Q: The target is a CoA-binding domain-containing protein from Kickxellaceae.

Target sequence: MAAGNSSFFASKAFAVVGASANKAKYGNKVLCWYLDKGLPVTPVNPTAHEIEGLPCVKSLAELCSDANDAPAKMRQTSVSVIMPPHVSEQILRQAAALGIGHLWFQPGSEPDRLNALATELGVSVTGGGPCILVHGQSLLDQARL

Starting minibinder: DDEIYDEEEFNPSPKTKKYLKKAKKYYKKYKKDPKLLPILYPLFFSIKNGKYAYAEINIKYLQ

Co-folded model of the target and the binder:
């Protein structure tokens, strides 16, 4: 399901699941991509307190601490995922329950049956090929037209 | 020691080893190429997670 790439960048906030403090890792490069573009991004990491000068949250649920604001904020949040496929399935289910607007699974992260599962859960997803490091700028430009 | 690929993986399958050997060759060749280096990240991650169809696409693109 590659549809909705323009909706991905229409969000007001972004998060990176699989963010890493290690500058050699994929999750660090994706986080830095958002920083380089001036997009508001939160690293999600269960153990680190801060990555690249940004405060971390431990889970998607922690992106909004105010329960009254959470549904609207989650709907306007898009998430990049760099995780093993079985973890990515758990992330997709958590994101669906929270009302996350769109998830982009980086190549290698896609859960089995991604399109079927996203349809069942009613979640907008990008996966099966596009990498934000390679394709992100052109897709961002297209979203801003 | 800056490994684009996570060395914590123990005893990878023969298929994973075959793809890793190719990917390491392209990493050595392209690690300082700002247009091609970004492709290496999804390449290694896909191989690590057994997503070989994506790896084949990226290998073809790299040569």
């Amino acid at each position: 399901m590659a549809a909705g790439n323009s909706s991905f960048f229409a969000s007001k906030a972004f998060a990176v699941v699989g963010a890493s403090a290690n500058k050699a890792k994929y999750g660090n490069k994706v986080l830095c991509w958002y920083l380089d573009k001036g997009l508001p991004v939160t690293p999600v990491n269960p153990t680190a307190h801060e990555i690249e000068g940004l405060p971390c949250v431990k889970s998607l649920a922690e992106l909004c601490s105010d329960a009254n604001d959470a549904p609207a904020k989650m709907r306007q949040t898009s998430v990049s995922v760099i995780m093993p496929p079985h973890v990515s399935e758990q992330i997709l289910r958590q994101a669906a329950a929270l009302g996350i607007g769109h998830l982009w699974f980086q190549p290698g992260s896609e859960p089995d049956r991604l399109n079927a599962l996203a349809t069942e859960l009613g979640v907008s997803v990008t996966g099966g090929g596009p990498c934000i490091l390679v394709h992100g700028q052109s897709l961002l430009d297209q979203a801003r037209l | 020691d800056d490994e684009i690929y996570d060395e914590e993986e123990f005893n990878p399958s023969p298929k994973t080893k075959k793809y890793l050997k190719k990917a390491k060759k392209y990493y050595k060749k392209y690690k300082k190429d700002p247009k091609l280096l970004p492709i290496l990240y999804p390449l290694f991650f896909s191989i690590k997670n057994g997503k070989y169809a994506y790896a084949e696409i990226n290998i073809k693109y790299l040569q």

A: All structures and binding effects discussed here are computed predictions, not measurements.

Q: The starting design is our reference. Binder E3 grazes target A24, while F45, in helix 2, packs against target Y26, I82, M83, G108 and S109. Gain, loss or no change from E3D+F45L?

A: A large predicted loss, with no reliable bound pose. Leucine may be too small to replace the ring, though its effect isn't separated from that of E3D.

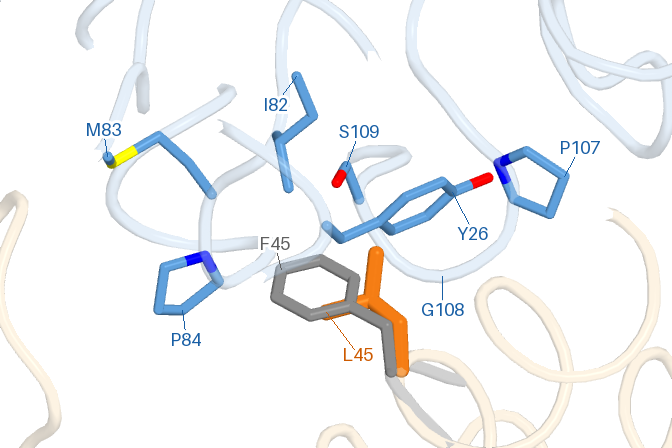
F45L near target Y26, I82 and M83, with the old side chain gray, the new one orange and target residues blue. Here and below, any dashes link polar atoms that lie close in one sampled model; the text follows the consensus of the predictions, so the two can differ.

Q: Binder I4, in a loop, also just brushes target A24. What happens to binding if we go with I4V+F45W?

A: It is predicted to get much weaker, and the binder finds no convincing placement. Tryptophan is still aromatic, but may be too bulky for the space phenylalanine occupies.

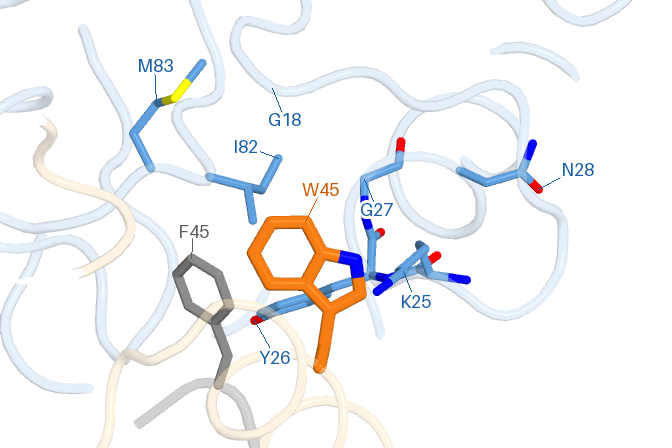
F45W laid onto the reference pose, near target K25, Y26 and I82.

Q: Binder Y54, in helix 3, rests on target P107. Would Y54S disrupt binding?

A: No, it enhances predicted binding, and this variant becomes the reference. Serine still touches target P107 and adds a hydrogen bond to E110. Binder I57 now reaches target G129 and binder Y61 meets target H135, although binder D6 loses its salt bridge to target K25. The smaller side chain probably lets helix 3 settle closer.

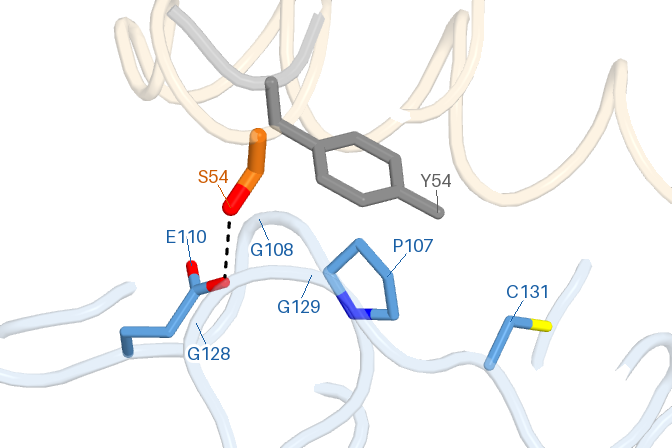
Y54S beside target P107, E110 and G129.

Q: Does F45V+I57T, changing the binder's ring by target Y26 and its contact with target G129, favour binding or disfavour it?

A: Strongly disfavours it, in the model. Threonine still meets target G129, but valine keeps only Y26, and binder S46 loses a hydrogen bond to the target P107 backbone. Valine's short reach is the likelier cause.

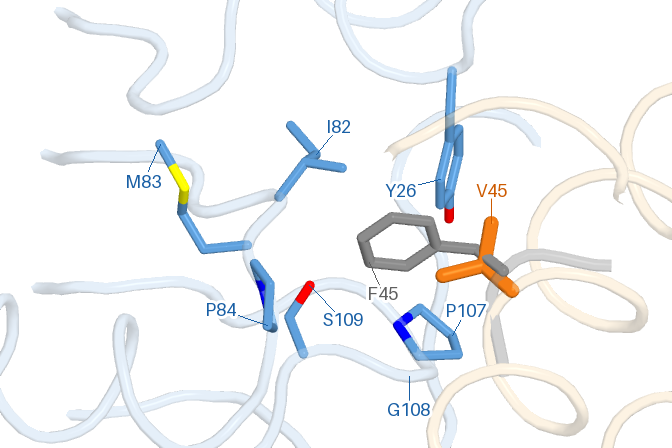
F45V among target Y26, I82, M83 and G108.

Q: Binder L36, in helix 2, has no steady target contact, and I57 lies against target G129. Gain, loss or no change from L36K+I57V?

A: A predicted gain, so both enter the reference. K36 makes no lasting contact either, V57 stays on target G129, and binder S54 gains a hydrogen bond to that glycine's backbone. Valine may fit more closely, or lysine may suit solvent better; neither is tested alone.

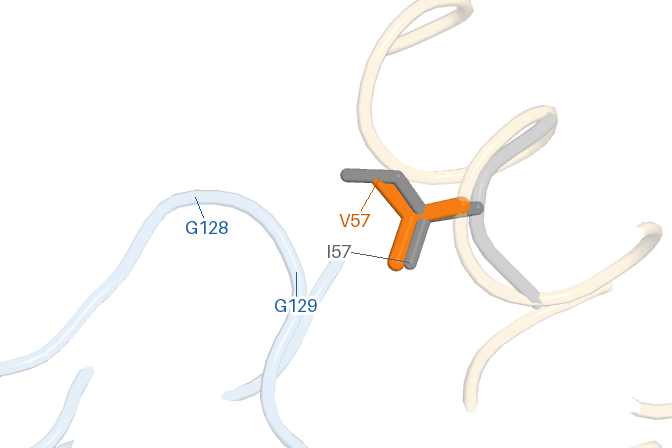
I57V next to target G128 and G129.

Q: Binder Y41, in helix 2, touches target K25, Y26, K29 and L133, one turn from binder F45. What happens to binding with Y41V+F45S?

A: It is expected to weaken. V41 loses target K25. S45 keeps target Y26 and hydrogen-bonds to the P107 backbone, but the ring's other contacts vanish, as do binder S46's bonds to the target backbone. The new polar contact apparently cannot make up for these.

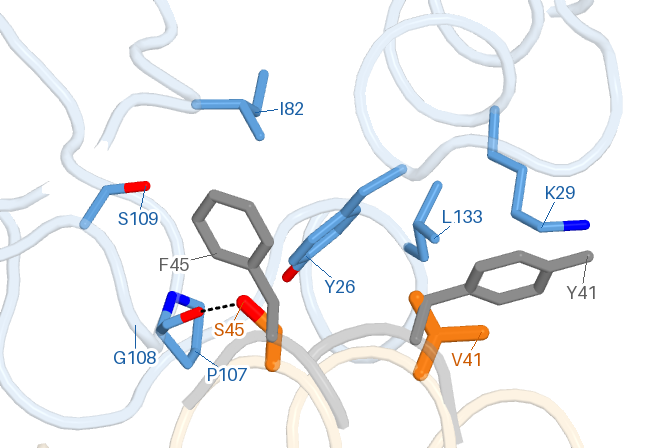
Y41V+F45S with target Y26, K29, P107 and L133.

Q: Binder loop residue P12 makes no consistent contact, while Y61, in helix 3, packs against and hydrogen-bonds to target H135. Would P12D+Y61E disrupt binding?

A: No, modelled binding improves, and the reference takes on both. E61 keeps the hydrogen bond without the packing, D12 stays off the interface, and binder S54 loses its bond to target G129. Glutamate may be a good polar partner for histidine, but the contacts don't explain the gain.

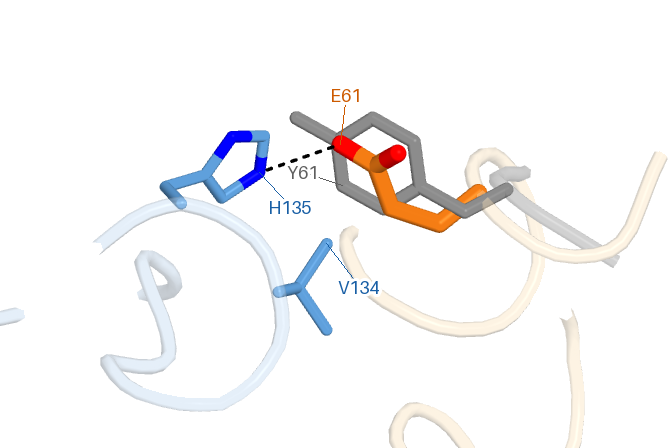
Y61E beside target V134 and H135.

Q: Binder F45 still reaches from target Y26 to S109, and binder V57 sits on target G129. Does F45V+V57H favour binding or disfavour it?

A: The prediction disfavours it heavily. Histidine retains target G129, but V45 touches only target Y26 and G108. Binder S46 and N58 lose hydrogen bonds to the backbone of target P107 and G129, respectively. Again, valine probably leaves the ring's space underfilled.

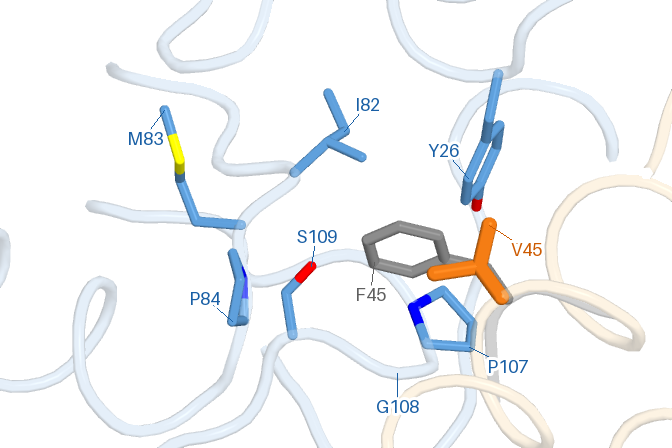
F45V facing target Y26, I82 and G108.

Q: Binder loop residue K51 contacts target P85, G108 and E110, bonds to the E110 backbone and forms a salt bridge with D112. Binder S54 meets target P107 and E110. Gain, loss or no change from K51Y+S54P?

A: A large computed loss, leaving no trustworthy pose. Tyrosine removes the charge, while proline removes a hydroxyl and may distort helix 3. Either could be responsible.

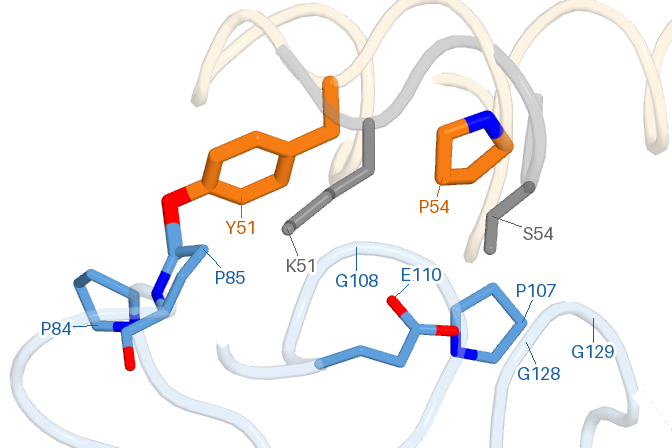
K51Y+S54P near target P85, P107 and E110.

Q: Binder loop residues D2 and E3 both skim target A24, and E3 also skims target K25. What happens if we go with D2N+E3L?

A: Predicted binding gets weaker. Both new residues only graze target A24, and binder N58 loses its bond to target G129. Removing negative charge near target K25 might matter, but such faint contacts explain little.

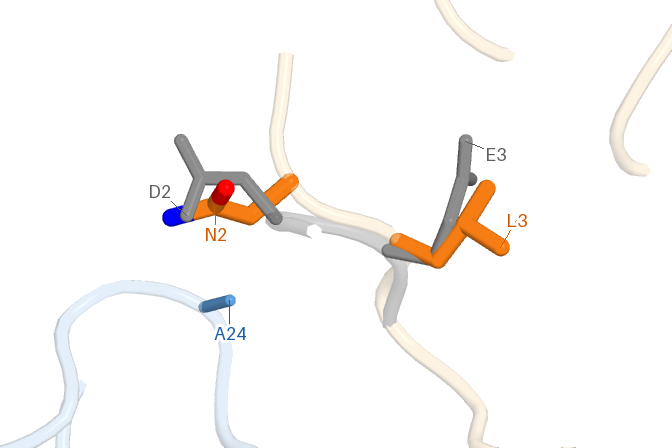
D2N+E3L beside target A24.

Q: In helix 2, binder P38 leans on target L133, and binder S46 hydrogen-bonds to the backbone of target P107 and G108. Would P38Y+S46Y disrupt binding?

A: Yes, severely, according to the prediction, and no clear pose emerges. Tyrosine probably cannot fit where serine tucks against the backbone, though P38Y may contribute.

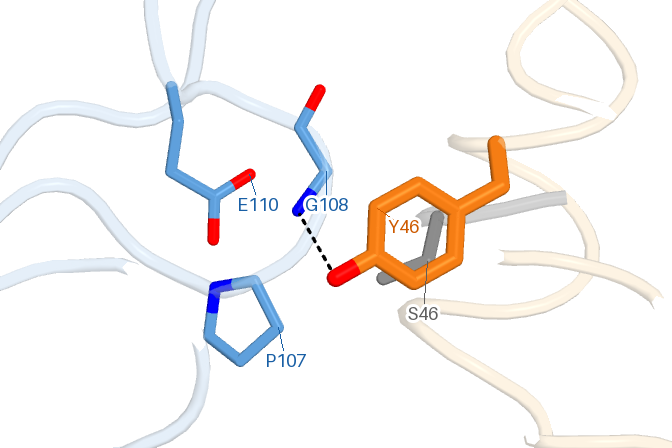
S46Y by target P107, G108 and E110.

Q: On the same helix, P42 nestles against target Y26, P107 and C131, while N49 touches target P85 and bonds to the G108 backbone. Gain, loss or no change from P42R+N49F?

A: A large loss is predicted, without a dependable pose. Arginine may crowd a largely nonpolar spot, and phenylalanine lacks asparagine's hydrogen-bonding side chain.

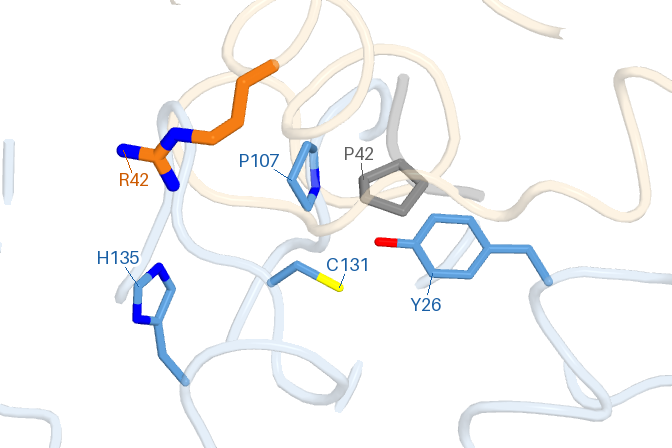
P42R laid onto the reference pose, near target Y26, P107 and C131.

Q: Binder I39, a turn before P42, contacts target V134. What happens to binding with I39M+P42I?

A: It weakens in the model. M39 has no steady contact and I42 loses target Y26. Despite some new contacts elsewhere, binder Y41 leaves target L133 and binder S46 loses its bonds to the target backbone. Replacing the compact proline may shift helix 2.

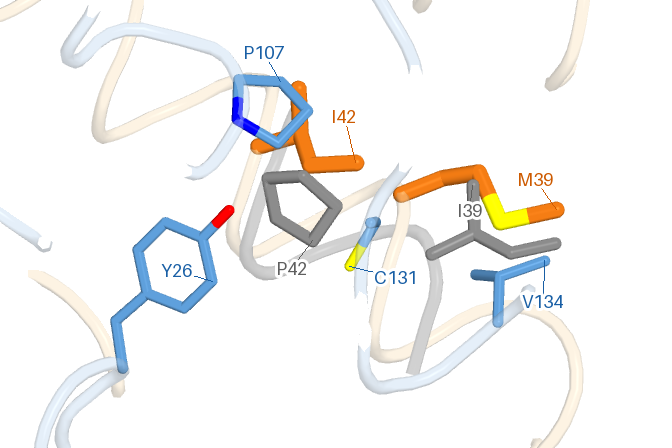
I39M+P42I with target Y26, P107, C131 and V134.

Q: Does E3D+K51T, changing the binder's light contact with target A24 and K25 and its salt bridge to target D112, favour binding or disfavour it?

A: Neither, it seems: predicted binding is about the same, and the reference stays. Threonine gives up the salt bridge but touches target G108 and bonds to its backbone, while the backbone of binder D3 bonds to target K25. These gains may offset the losses.

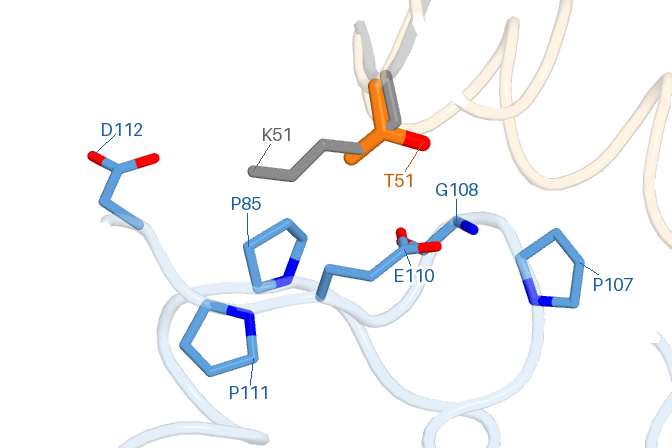
K51T near target G108, E110 and D112.

Q: Binder N58, in helix 3, bonds to the target G129 backbone, and binder P42 adjoins target Y26, P107 and C131. Would P42M+N58L disrupt binding?

A: Yes, computed binding falls sharply. L58 makes no stable contact, and M42 loses target Y26. As with P42I, new contacts appear elsewhere, but binder S46 loses its hydrogen bonds, suggesting a similarly displaced helix.

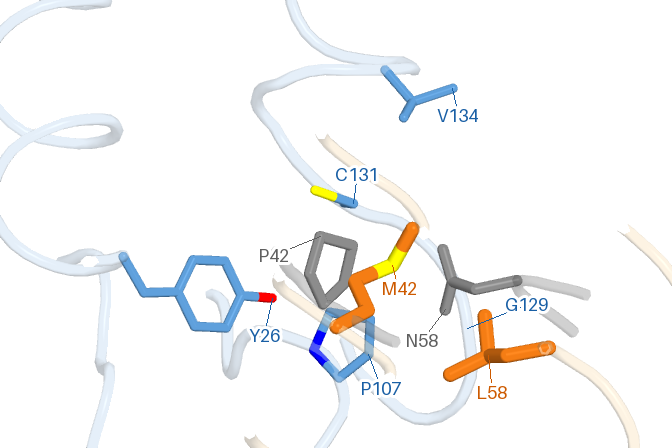
P42M+N58L with target Y26, P107, G129 and C131.

Q: Binder Y41 spans target K25, Y26, K29 and L133, and binder S54 engages target P107 and E110. Does Y41W+S54F favour binding or disfavour it?

A: It is predicted to disfavour it strongly. W41 engages only target Y26, F54 lies against target E110 and G128 without a hydrogen bond, and binder S46 again loses its bonds. The extra bulk plausibly props the surfaces apart.

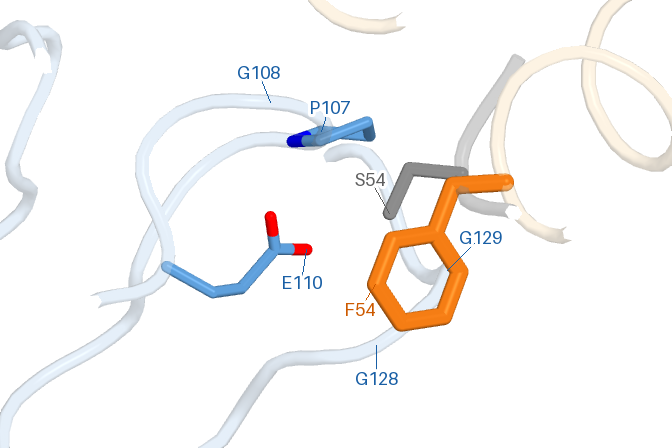
S54F beside target P107, E110 and G128.

Q: Binder E3 brushes target A24 and K25, and binder K51 pairs with target D112. Gain, loss or no change from E3W+K51F?

A: A large predicted loss, with no credible pose. Since the threonine variant manages without the salt bridge, aromatic bulk at 51 or the change at 3 seems a likelier cause.

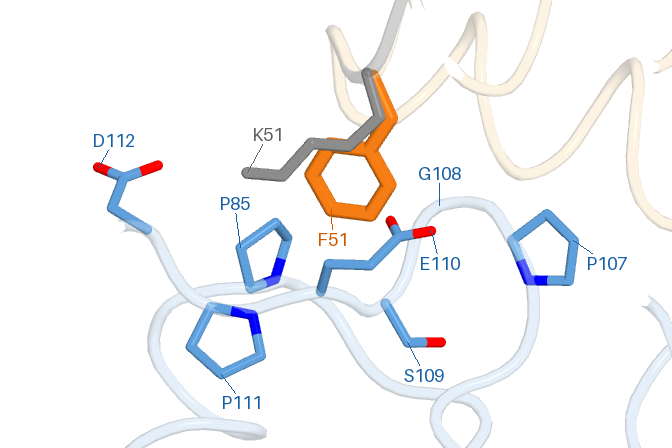
K51F laid onto the reference pose, near target P85, E110 and D112.

Q: What happens with Y41V alone, replacing the binder tyrosine that lies across target K25, Y26, K29 and L133?

A: Modelled binding gets weaker. Valine keeps target Y26 and K29 but loses K25 and L133, so tyrosine's reach across this patch appears to matter in itself.

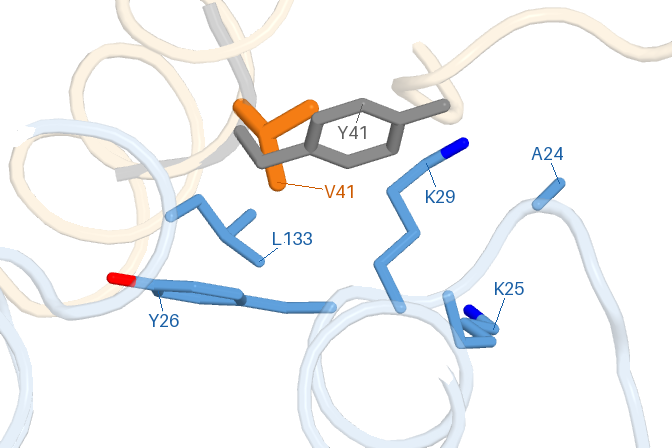
Y41V with target K25, Y26, K29 and L133.

Q: Which design comes out best overall?

A: The one carrying P12D+L36K+Y54S+I57V+Y61E. It is predicted to bind far better than the start, with a confidently modelled interface.

Final sequence: DDEIYDEEEFNDSPKTKKYLKKAKKYYKKYKKDPKKLPILYPLFFSIKNGKYASAEVNIKELQ

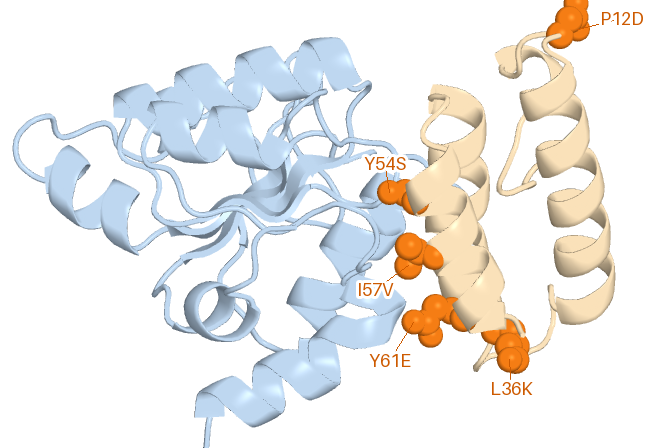
The final complex, with the target pale blue, the binder pale orange and side chains that differ from the start as orange spheres.

Q: What does this target want from a binder?

A: The predictions favour a closely fitted helix 2. Binder F45 fills the space among target Y26, I82, M83, G108 and S109, supported by the binder's long aromatic Y41 and compact P42. Binder P38 and I39 cover target L133 and V134, while polar S46 and N49 hydrogen-bond to the target backbone around G108.

On helix 3, they favour a small polar serine at 54, the only improvement isolated to one substitution. The best design also sets binder V57 and N58 against target G129, and binder E61 against target H135. Binder position 51 accepts lysine or, alongside E3D, threonine.

The predictions argue against shortening binder Y41 to valine, resizing F45, enlarging P42, placing aromatics at 46, 51 or 54, and stripping the acidic pair at 2 and 3. Most of those cautions rest on paired substitutions, so each position's share remains an inference.